# A helical minibinder against a VOC family protein

The starting design was a 68-residue minibinder of three helices, the third of which lay across strands and loops of its target, a VOC family protein from Actinomycetota.

Target sequence: MTQTATPNPVTWFEIHSADPDRTKAFYGSVFGWTFDDSMPGYSMIDLGDGAPIGGGIAHNDNQYPNDAVFLVQVPDVAAALAAVTEHGGSVVAEQQQTPIGLTFGYAANPDGSVFGVWCPPAE

Starting design: MTIDEMREALKESLQGYSEKEQKEWLEYFERKREEYKGDEEALREYMSGPIDMLYMRQTLILAYKEQQ

This is the structural model for those sequences.
Amino acid sequence: MTQTATPNPVTWFEIHSADPDRTKAFYGSVFGWTFDDSMPGYSMIDLGDGAPIGGGIAHNDNQYPNDAVFLVQVPDVAAALAAVTEHGGSVVAEQQQTPIGLTFGYAANPDGSVFGVWCPPAE
Amino acid sequence: MTIDEMREALKESLQGYSEKEQKEWLEYFERKREEYKGDEEALREYMSGPIDMLYMRQTLILAYKEQQ
């Protein structure tokens, strides 16, 4: 029985900002992005229905660096984080599960660049 | 997931946010419940993103507050 593996795709990006209003004004002016600001501390970016990837802007509350990170969709977040550690990276936020079942975590590569991993909820 | 269960999920995602933010979000949820009255699936689809994103943001804040 043959198993095949496909590359885990980047499916989300996240901008971390201490000044989300300034960040939104910048990307709105440069690239025409618009935003849904209904959430406290998080703005969804409207990139259009056909955009291959979605993203958001998270107010970091000055608790972590301003950054722009991608999130990789994986079938098993715990396994992905273990592989990160095995290959010289580190875990920034251990696997968590949201109340509706999405699992996620954040890691850094060996150079210290932060990224996320996530898995949609099981049915 | 029932609408009541979804409301509880939102409350869980709001843990650690200020009392003002929690109140504003629960009021927002009630307005959306009214807007989507009779279409629980549409409400669930709409609220799934916010519930996840609020939780993920708070998790990262807490992870950095705990020194490594």

Helix 3 made most of the contacts, including those with the target's aromatic Tyr64, Phe104 and Tyr106. Helix 1 rested against target Pro99, and helix 2 against the target loop from Ser38 to Pro40. Nothing was measured in a laboratory; all structures and effects on binding were computed predictions.

## 1. Glutamate in place of Gln15, valine in place of Ala63

Binder Gln15 lay in a loop with no lasting target contact, while Ala63 on helix 3 touched target Ala93. The double mutant was predicted to bind better than the starting design, and both mutations were carried forward. Val63 reached target Val92 as well as Ala93, whereas Glu15 still made no steady contact. Added hydrophobic packing by valine was the likelier explanation, although neither mutation was tried alone.

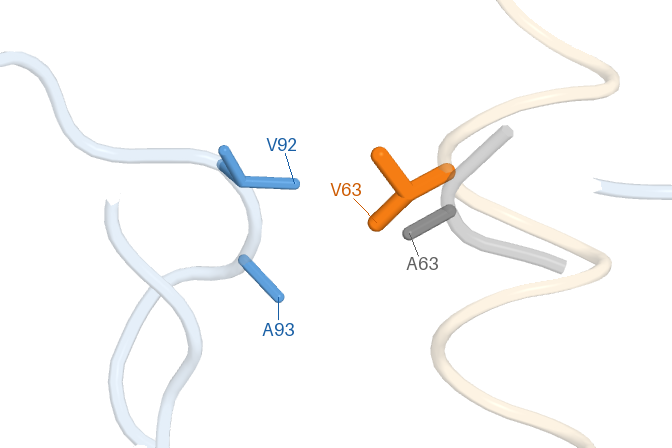
Valine (orange) in place of binder Ala63 (gray), beside target Val92 and Ala93 (blue). The close-ups each come from a single predicted structure, whose polar contacts are dashed; the text counts only contacts that most of the models share.

## 2. Aspartate in place of Glu24, asparagine in place of Ser48

Binder Glu24 on helix 2 leaned on target Pro40, and Ser48 on helix 3 grazed target Ile100. Predicted binding was far weaker than for the best design so far, and the pair was dropped. Asp24 still met target Pro40 and Asn48 settled against Ile100, but binder Met1, Glu12 and Tyr28 each lost an interaction. These scattered losses may have contributed, without singling out either mutation.

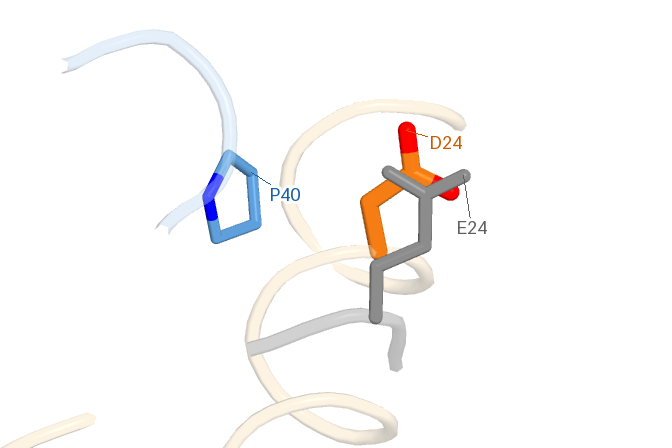
Aspartate in place of binder Glu24, beside target Pro40.

## 3. Aspartate in place of Leu60

On helix 3, binder Leu60 nestled against target Tyr64 and Tyr106. The mutant was a poorer predicted binder and was set aside. Asp60 lost both ring contacts and sat close to target Glu14, so the mutation probably traded useful nonpolar packing for repulsion between negative charges.

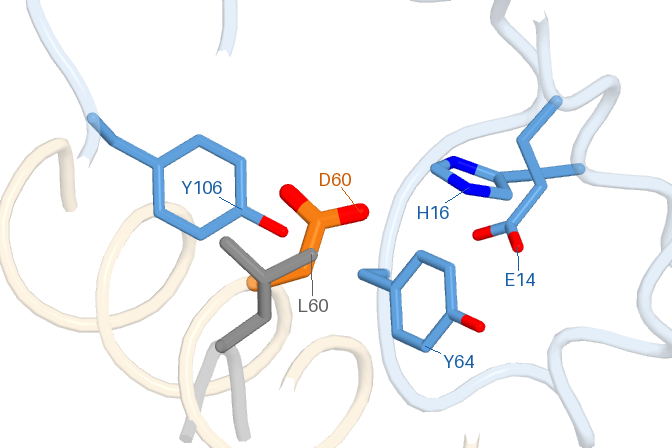
Aspartate in place of binder Leu60, with target Glu14, His16, Tyr64 and Tyr106.

## 4. Phenylalanine in place of Tyr28

Binder Tyr28 on helix 2 covered target Ser38, Met39 and Pro40 and formed a hydrogen bond to Ser38. This mutant was predicted to bind worse, so tyrosine stayed. Phenylalanine covered the same residues but lacked the hydroxyl, which suggested that the hydrogen bond had been useful in this design.

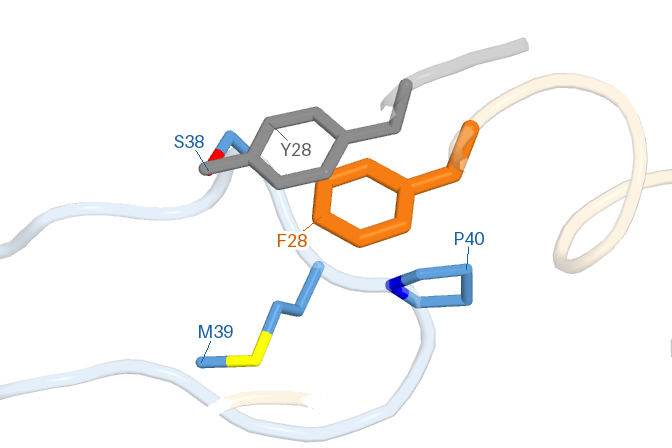
Phenylalanine in place of binder Tyr28, with target Ser38, Met39 and Pro40.

## 5. Leucine in place of Tyr46

From helix 3, binder Tyr46 also formed a hydrogen bond to target Ser38. Predicted binding was stronger with leucine, and this mutant became the best design so far. Leu46 had no persistent target contact. Binder Tyr28 lost its own bond to Ser38, while binder Ser48 came to rest on target Ile100. These contacts did not readily explain the gain.

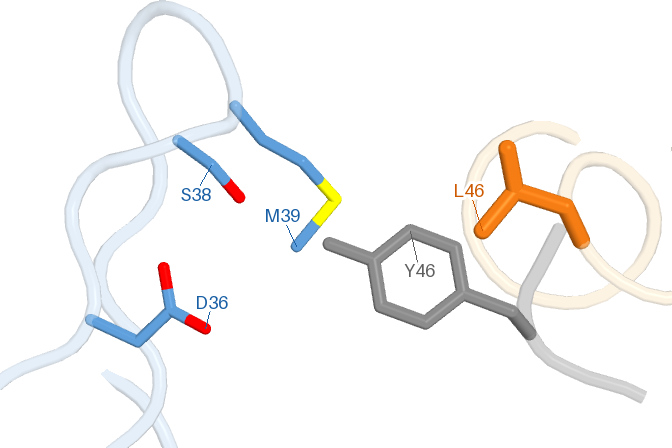
Leucine in place of binder Tyr46, near target Asp36, Ser38 and Met39.

## 6. Aspartate in place of Ser13, tyrosine in place of Ile51

Binder Ser13 on helix 1 brushed target Pro99, and Ile51 on helix 3 lay against target Ile100. The mutant was predicted to bind far worse and was discarded. It could not be placed reliably on the target, leaving its contacts unknown. A new charge or a bulky ring may have suited this nonpolar loop poorly, but their effects could not be separated.

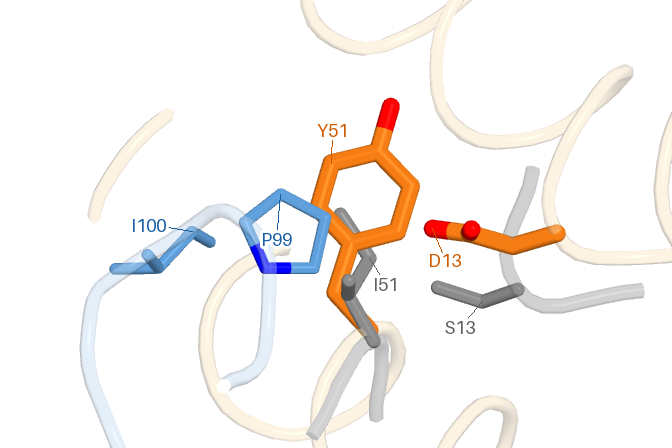
Aspartate and tyrosine in place of binder Ser13 and Ile51, with target Pro99 and Ile100.

## 7. Tryptophan in place of Asp52, histidine in place of Met53

On helix 3, binder Asp52 formed a hydrogen bond to target Thr98 and touched Ile100 and Leu102, while its neighbor Met53 met target Met39 and Tyr42. Together the mutations gave a poorer predicted binder, and neither was kept. Trp52 reached target Trp12, Leu71, Leu102, Phe104 and Trp118, and His53 retained only Tyr42. The ring's broad packing apparently did not repay the lost hydrogen bond, the replaced methionine, or both.

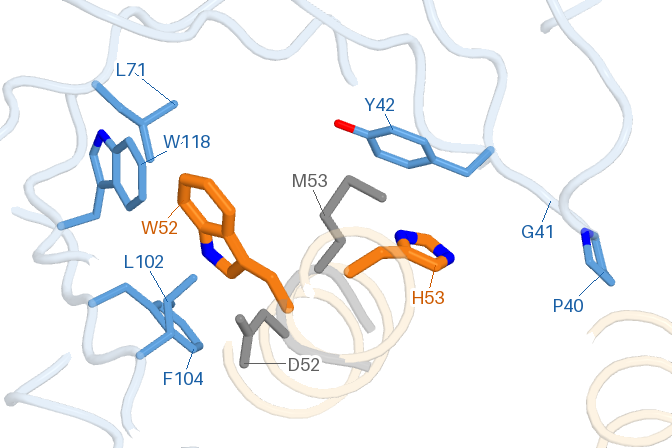
Tryptophan and histidine in place of binder Asp52 and Met53, with target Tyr42, Leu71, Leu102, Phe104 and Trp118.

## 8. Leucine in place of Met56

Binder Met56, midway along helix 3, rested on target Phe104 and Tyr106. Predicted binding was weaker, and methionine was retained. Leucine touched the same rings, and only the contact of binder Ser48 with target Ile100 disappeared. The contacts explained little, though flexible, unbranched methionine may have fitted the rings more closely.

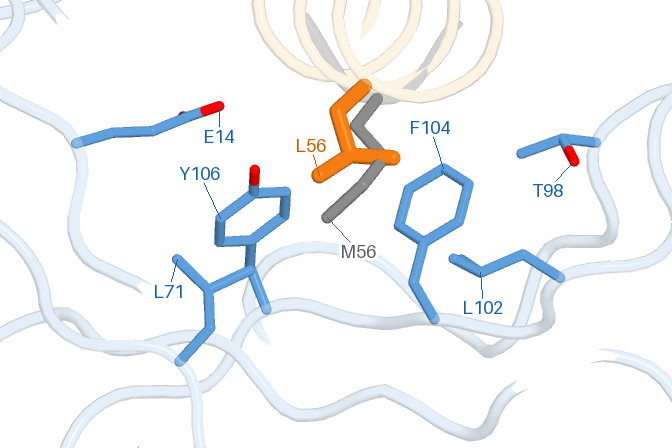
Leucine in place of binder Met56, with target Leu71, Phe104 and Tyr106.

## 9. Lysine in place of Ile61

Binder Ile61 on helix 3 sat against target Gln63 and Tyr64. The lysine mutant was a better predicted binder and became the best design so far. Lys61 kept both contacts and added a hydrogen bond to Gln63. Its hydrocarbon stem probably did the work of isoleucine, while its amino group suited the polar side chain of this target loop.

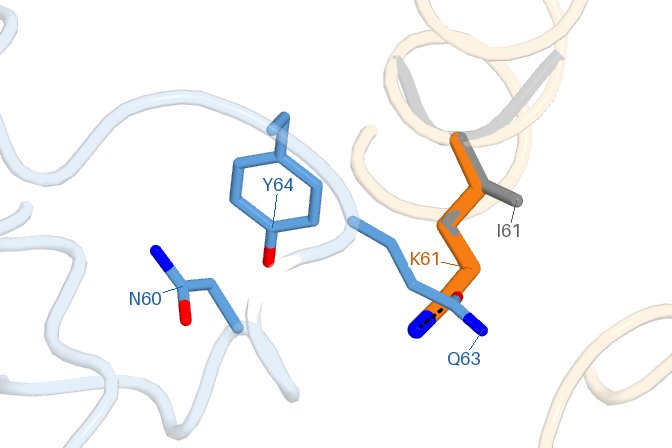
Lysine in place of binder Ile61, with target Asn60, Gln63 and Tyr64.

## 10. Glutamate in place of Arg57

Binder Arg57 on helix 3 formed a salt bridge with target Glu14 and touched target Tyr42, Ala58 and Tyr64. With the charge reversed, the design was predicted to bind worse, and arginine stayed. Glu57 kept the Ala58 contact and made a hydrogen bond to target Tyr64, but lay near Glu14. Turning attraction into repulsion was the likely cost, together with the lost bond from binder Lys61 to target Gln63.

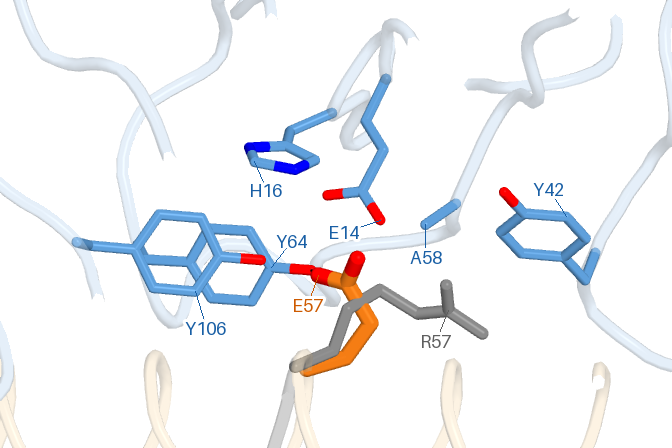
Glutamate in place of binder Arg57, with target Glu14, Tyr42, Ala58 and Tyr64.

## 11. Tyrosine in place of Trp25

Binder Trp25 on helix 2 lay over target Met39 and Pro40, with a hydrogen bond to the Pro40 backbone. Predicted binding was weaker, so the mutation was dropped. Tyr25 touched target Ser38, Met39 and Pro40 without that bond, and binder Glu24 and Tyr28 lost packing on the same loop. The indole seemed to supply a shape and a well-placed donor that tyrosine could not match.

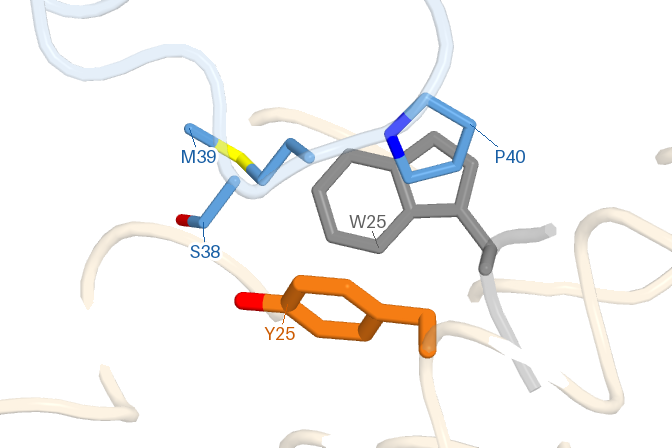
Tyrosine in place of binder Trp25, with target Ser38, Met39 and Pro40.

## 12. Tyrosine in place of Thr59

Binder Thr59 on helix 3 touched only target Phe104. The mutant was a poorer predicted binder and was not kept. Tyr59 added contacts with target Ala93 and Gln96 and a hydrogen bond to the Glu94 backbone, but binder Met53 and Met56 both lost touch with target Leu71. The larger ring may have won its contacts at the expense of the helix's overall fit.

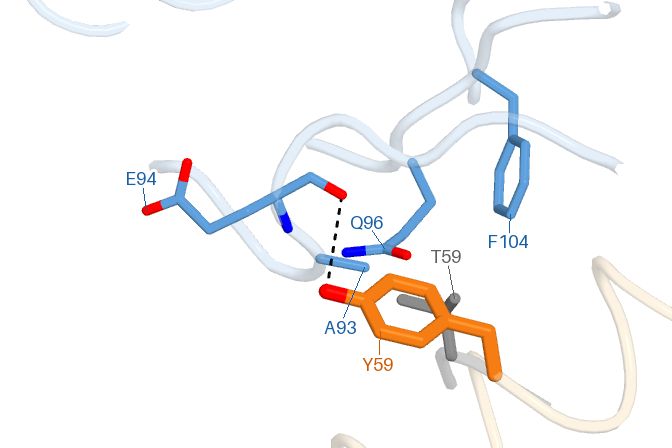
Tyrosine in place of binder Thr59, with target Ala93, Glu94, Gln96 and Phe104.

## 13. Arginine in place of Lys61, leucine in place of Tyr64

Near the end of helix 3, binder Lys61 bonded to target Gln63 and touched target Tyr64, while the binder's own Tyr64 met target Tyr64 and Pro65. This mutant was predicted to bind worse and was set aside. Leu64 kept both partners, but Arg61 touched only Gln63, without a hydrogen bond. That loss was a plausible cause, although removal of the aromatic ring could also have mattered.

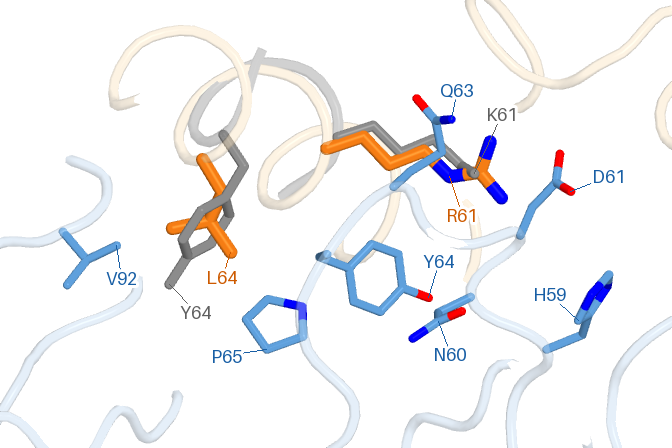
Arginine and leucine in place of binder Lys61 and Tyr64, with target Gln63, Tyr64 and Pro65.

## 14. Phenylalanine in place of Tyr28, in a later design

In the best design so far, binder Tyr28 still covered target Ser38, Met39 and Pro40, now without a hydrogen bond. Predicted binding was about the same with phenylalanine, and tyrosine was retained. The new ring preserved the packing. Comparison with mutant 4 suggested that the hydroxyl mattered only while it had a bonding partner.

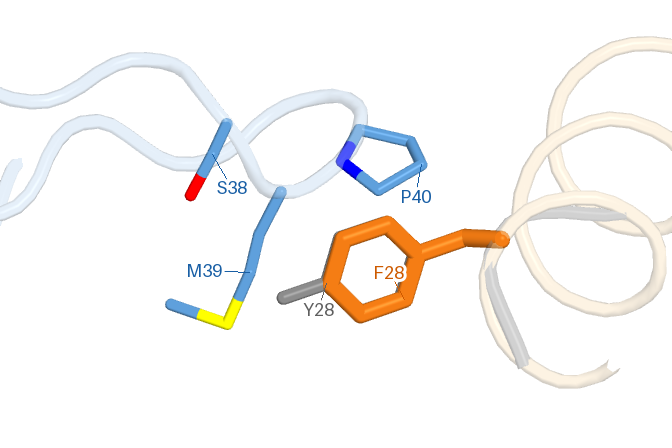
Phenylalanine in place of binder Tyr28, beside target Ser38, Met39 and Pro40.

## 15. Methionine in place of Tyr28, alanine in place of Tyr64

These binder tyrosines lay on separate target loops, Tyr28 on Ser38 through Pro40, and Tyr64 on the target's Tyr64 and Pro65. The mutant was a far poorer predicted binder and was discarded. Met28 made no lasting contact, and Ala64 reached only target Tyr64. Loss of aromatic packing probably lay behind the decline, though each site's share was unknown.

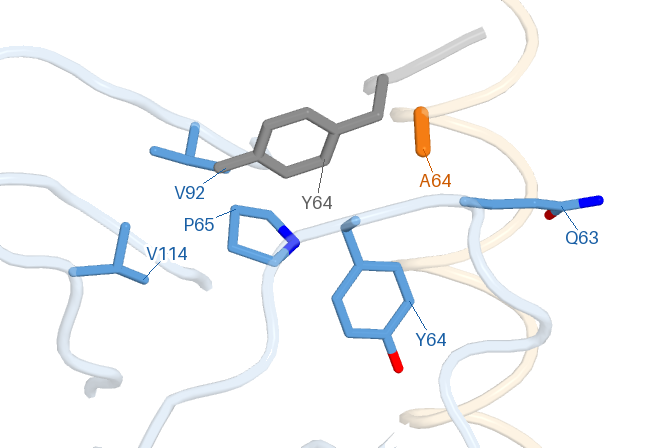
Alanine in place of binder Tyr64, with target Tyr64, Pro65 and Val92.

## 16. Histidine in place of Asp52

Binder Asp52 sat among target Thr98, Ile100 and Leu102, with its hydrogen bond to Thr98. Predicted binding was far weaker, and aspartate stayed. His52 kept all these interactions, so they did not explain the result. Elsewhere, binder Met53 and Met56 lost target Leu71, and binder Tyr28 lost target Pro40. Together with mutant 7, this hinted that aspartate's small size or charge mattered beyond the hydrogen bond itself.

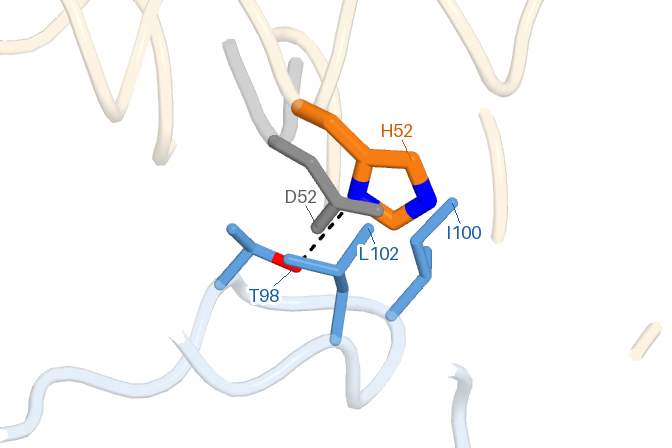
Histidine in place of binder Asp52, with target Thr98, Ile100 and Leu102.

## 17. Leucine in place of Glu12

Binder Glu12 on helix 1 leaned against target Pro99. The mutant was predicted to bind about as well as the best design so far and was not adopted. Leu12 made the same contact, suggesting that the proline was served by either side chain's carbon atoms, regardless of charge.

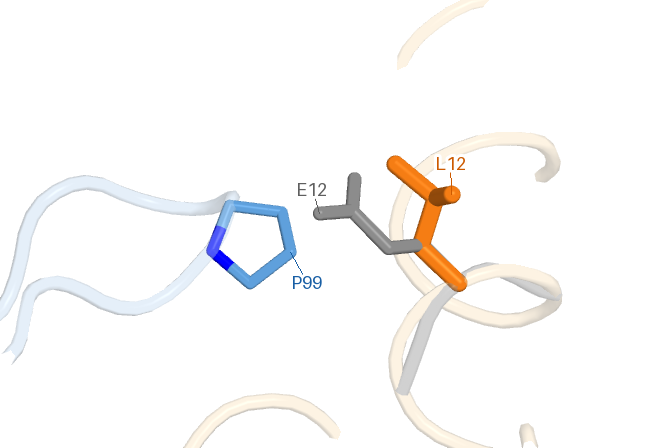
Leucine in place of binder Glu12, beside target Pro99.

## The final design and what the target favored

The best design overall was mutant 9, with glutamate in place of Gln15, leucine in place of Tyr46, lysine in place of Ile61 and valine in place of Ala63. It was predicted to bind far better than the starting design, and its interface was modelled with confidence.

Final design: MTIDEMREALKESLEGYSEKEQKEWLEYFERKREEYKGDEEALRELMSGPIDMLYMRQTLKLVYKEQQ

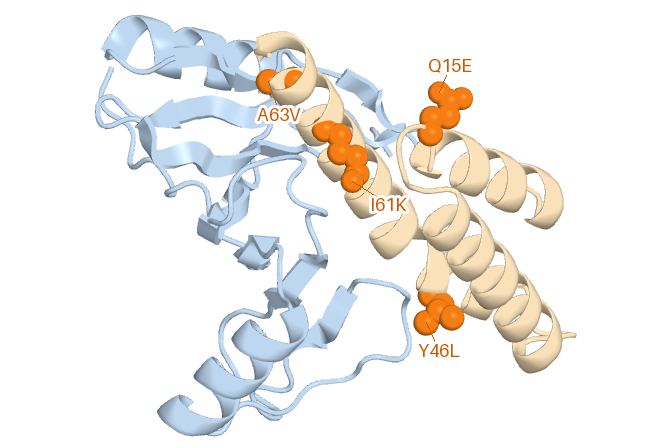
The final complex, with the target pale blue, the binder pale orange and the side chains that differ from the start as orange spheres.

The predictions favored an interface carried by binder helix 3. Its nonpolar face held Met56 on target Leu71, Phe104 and Tyr106, Leu60 on target Tyr64 and Tyr106, and Val63 on target Val92 and Ala93. The preferred polar residues were a compact aspartate at 52 beside target Thr98, a positive arginine at 57 opposite target Glu14, and a lysine at 61 bonding to target Gln63. Against the target's loops, the predictions favored tryptophan at binder position 25 and, less certainly, aromatic rings at 28 and 64. Leucine was preferred to tyrosine at 46, despite making no steady contact.

The predictions disfavored acidic residues at binder positions 57 and 60, near target Glu14, as well as rings at 52 and 59 and leucine at 56. The pairing of aspartate at 13 with tyrosine at 51 fared especially badly, as did aspartate at 24 with asparagine at 48. Extra contacts from a larger side chain were no guarantee of stronger predicted binding when others were lost along the interface.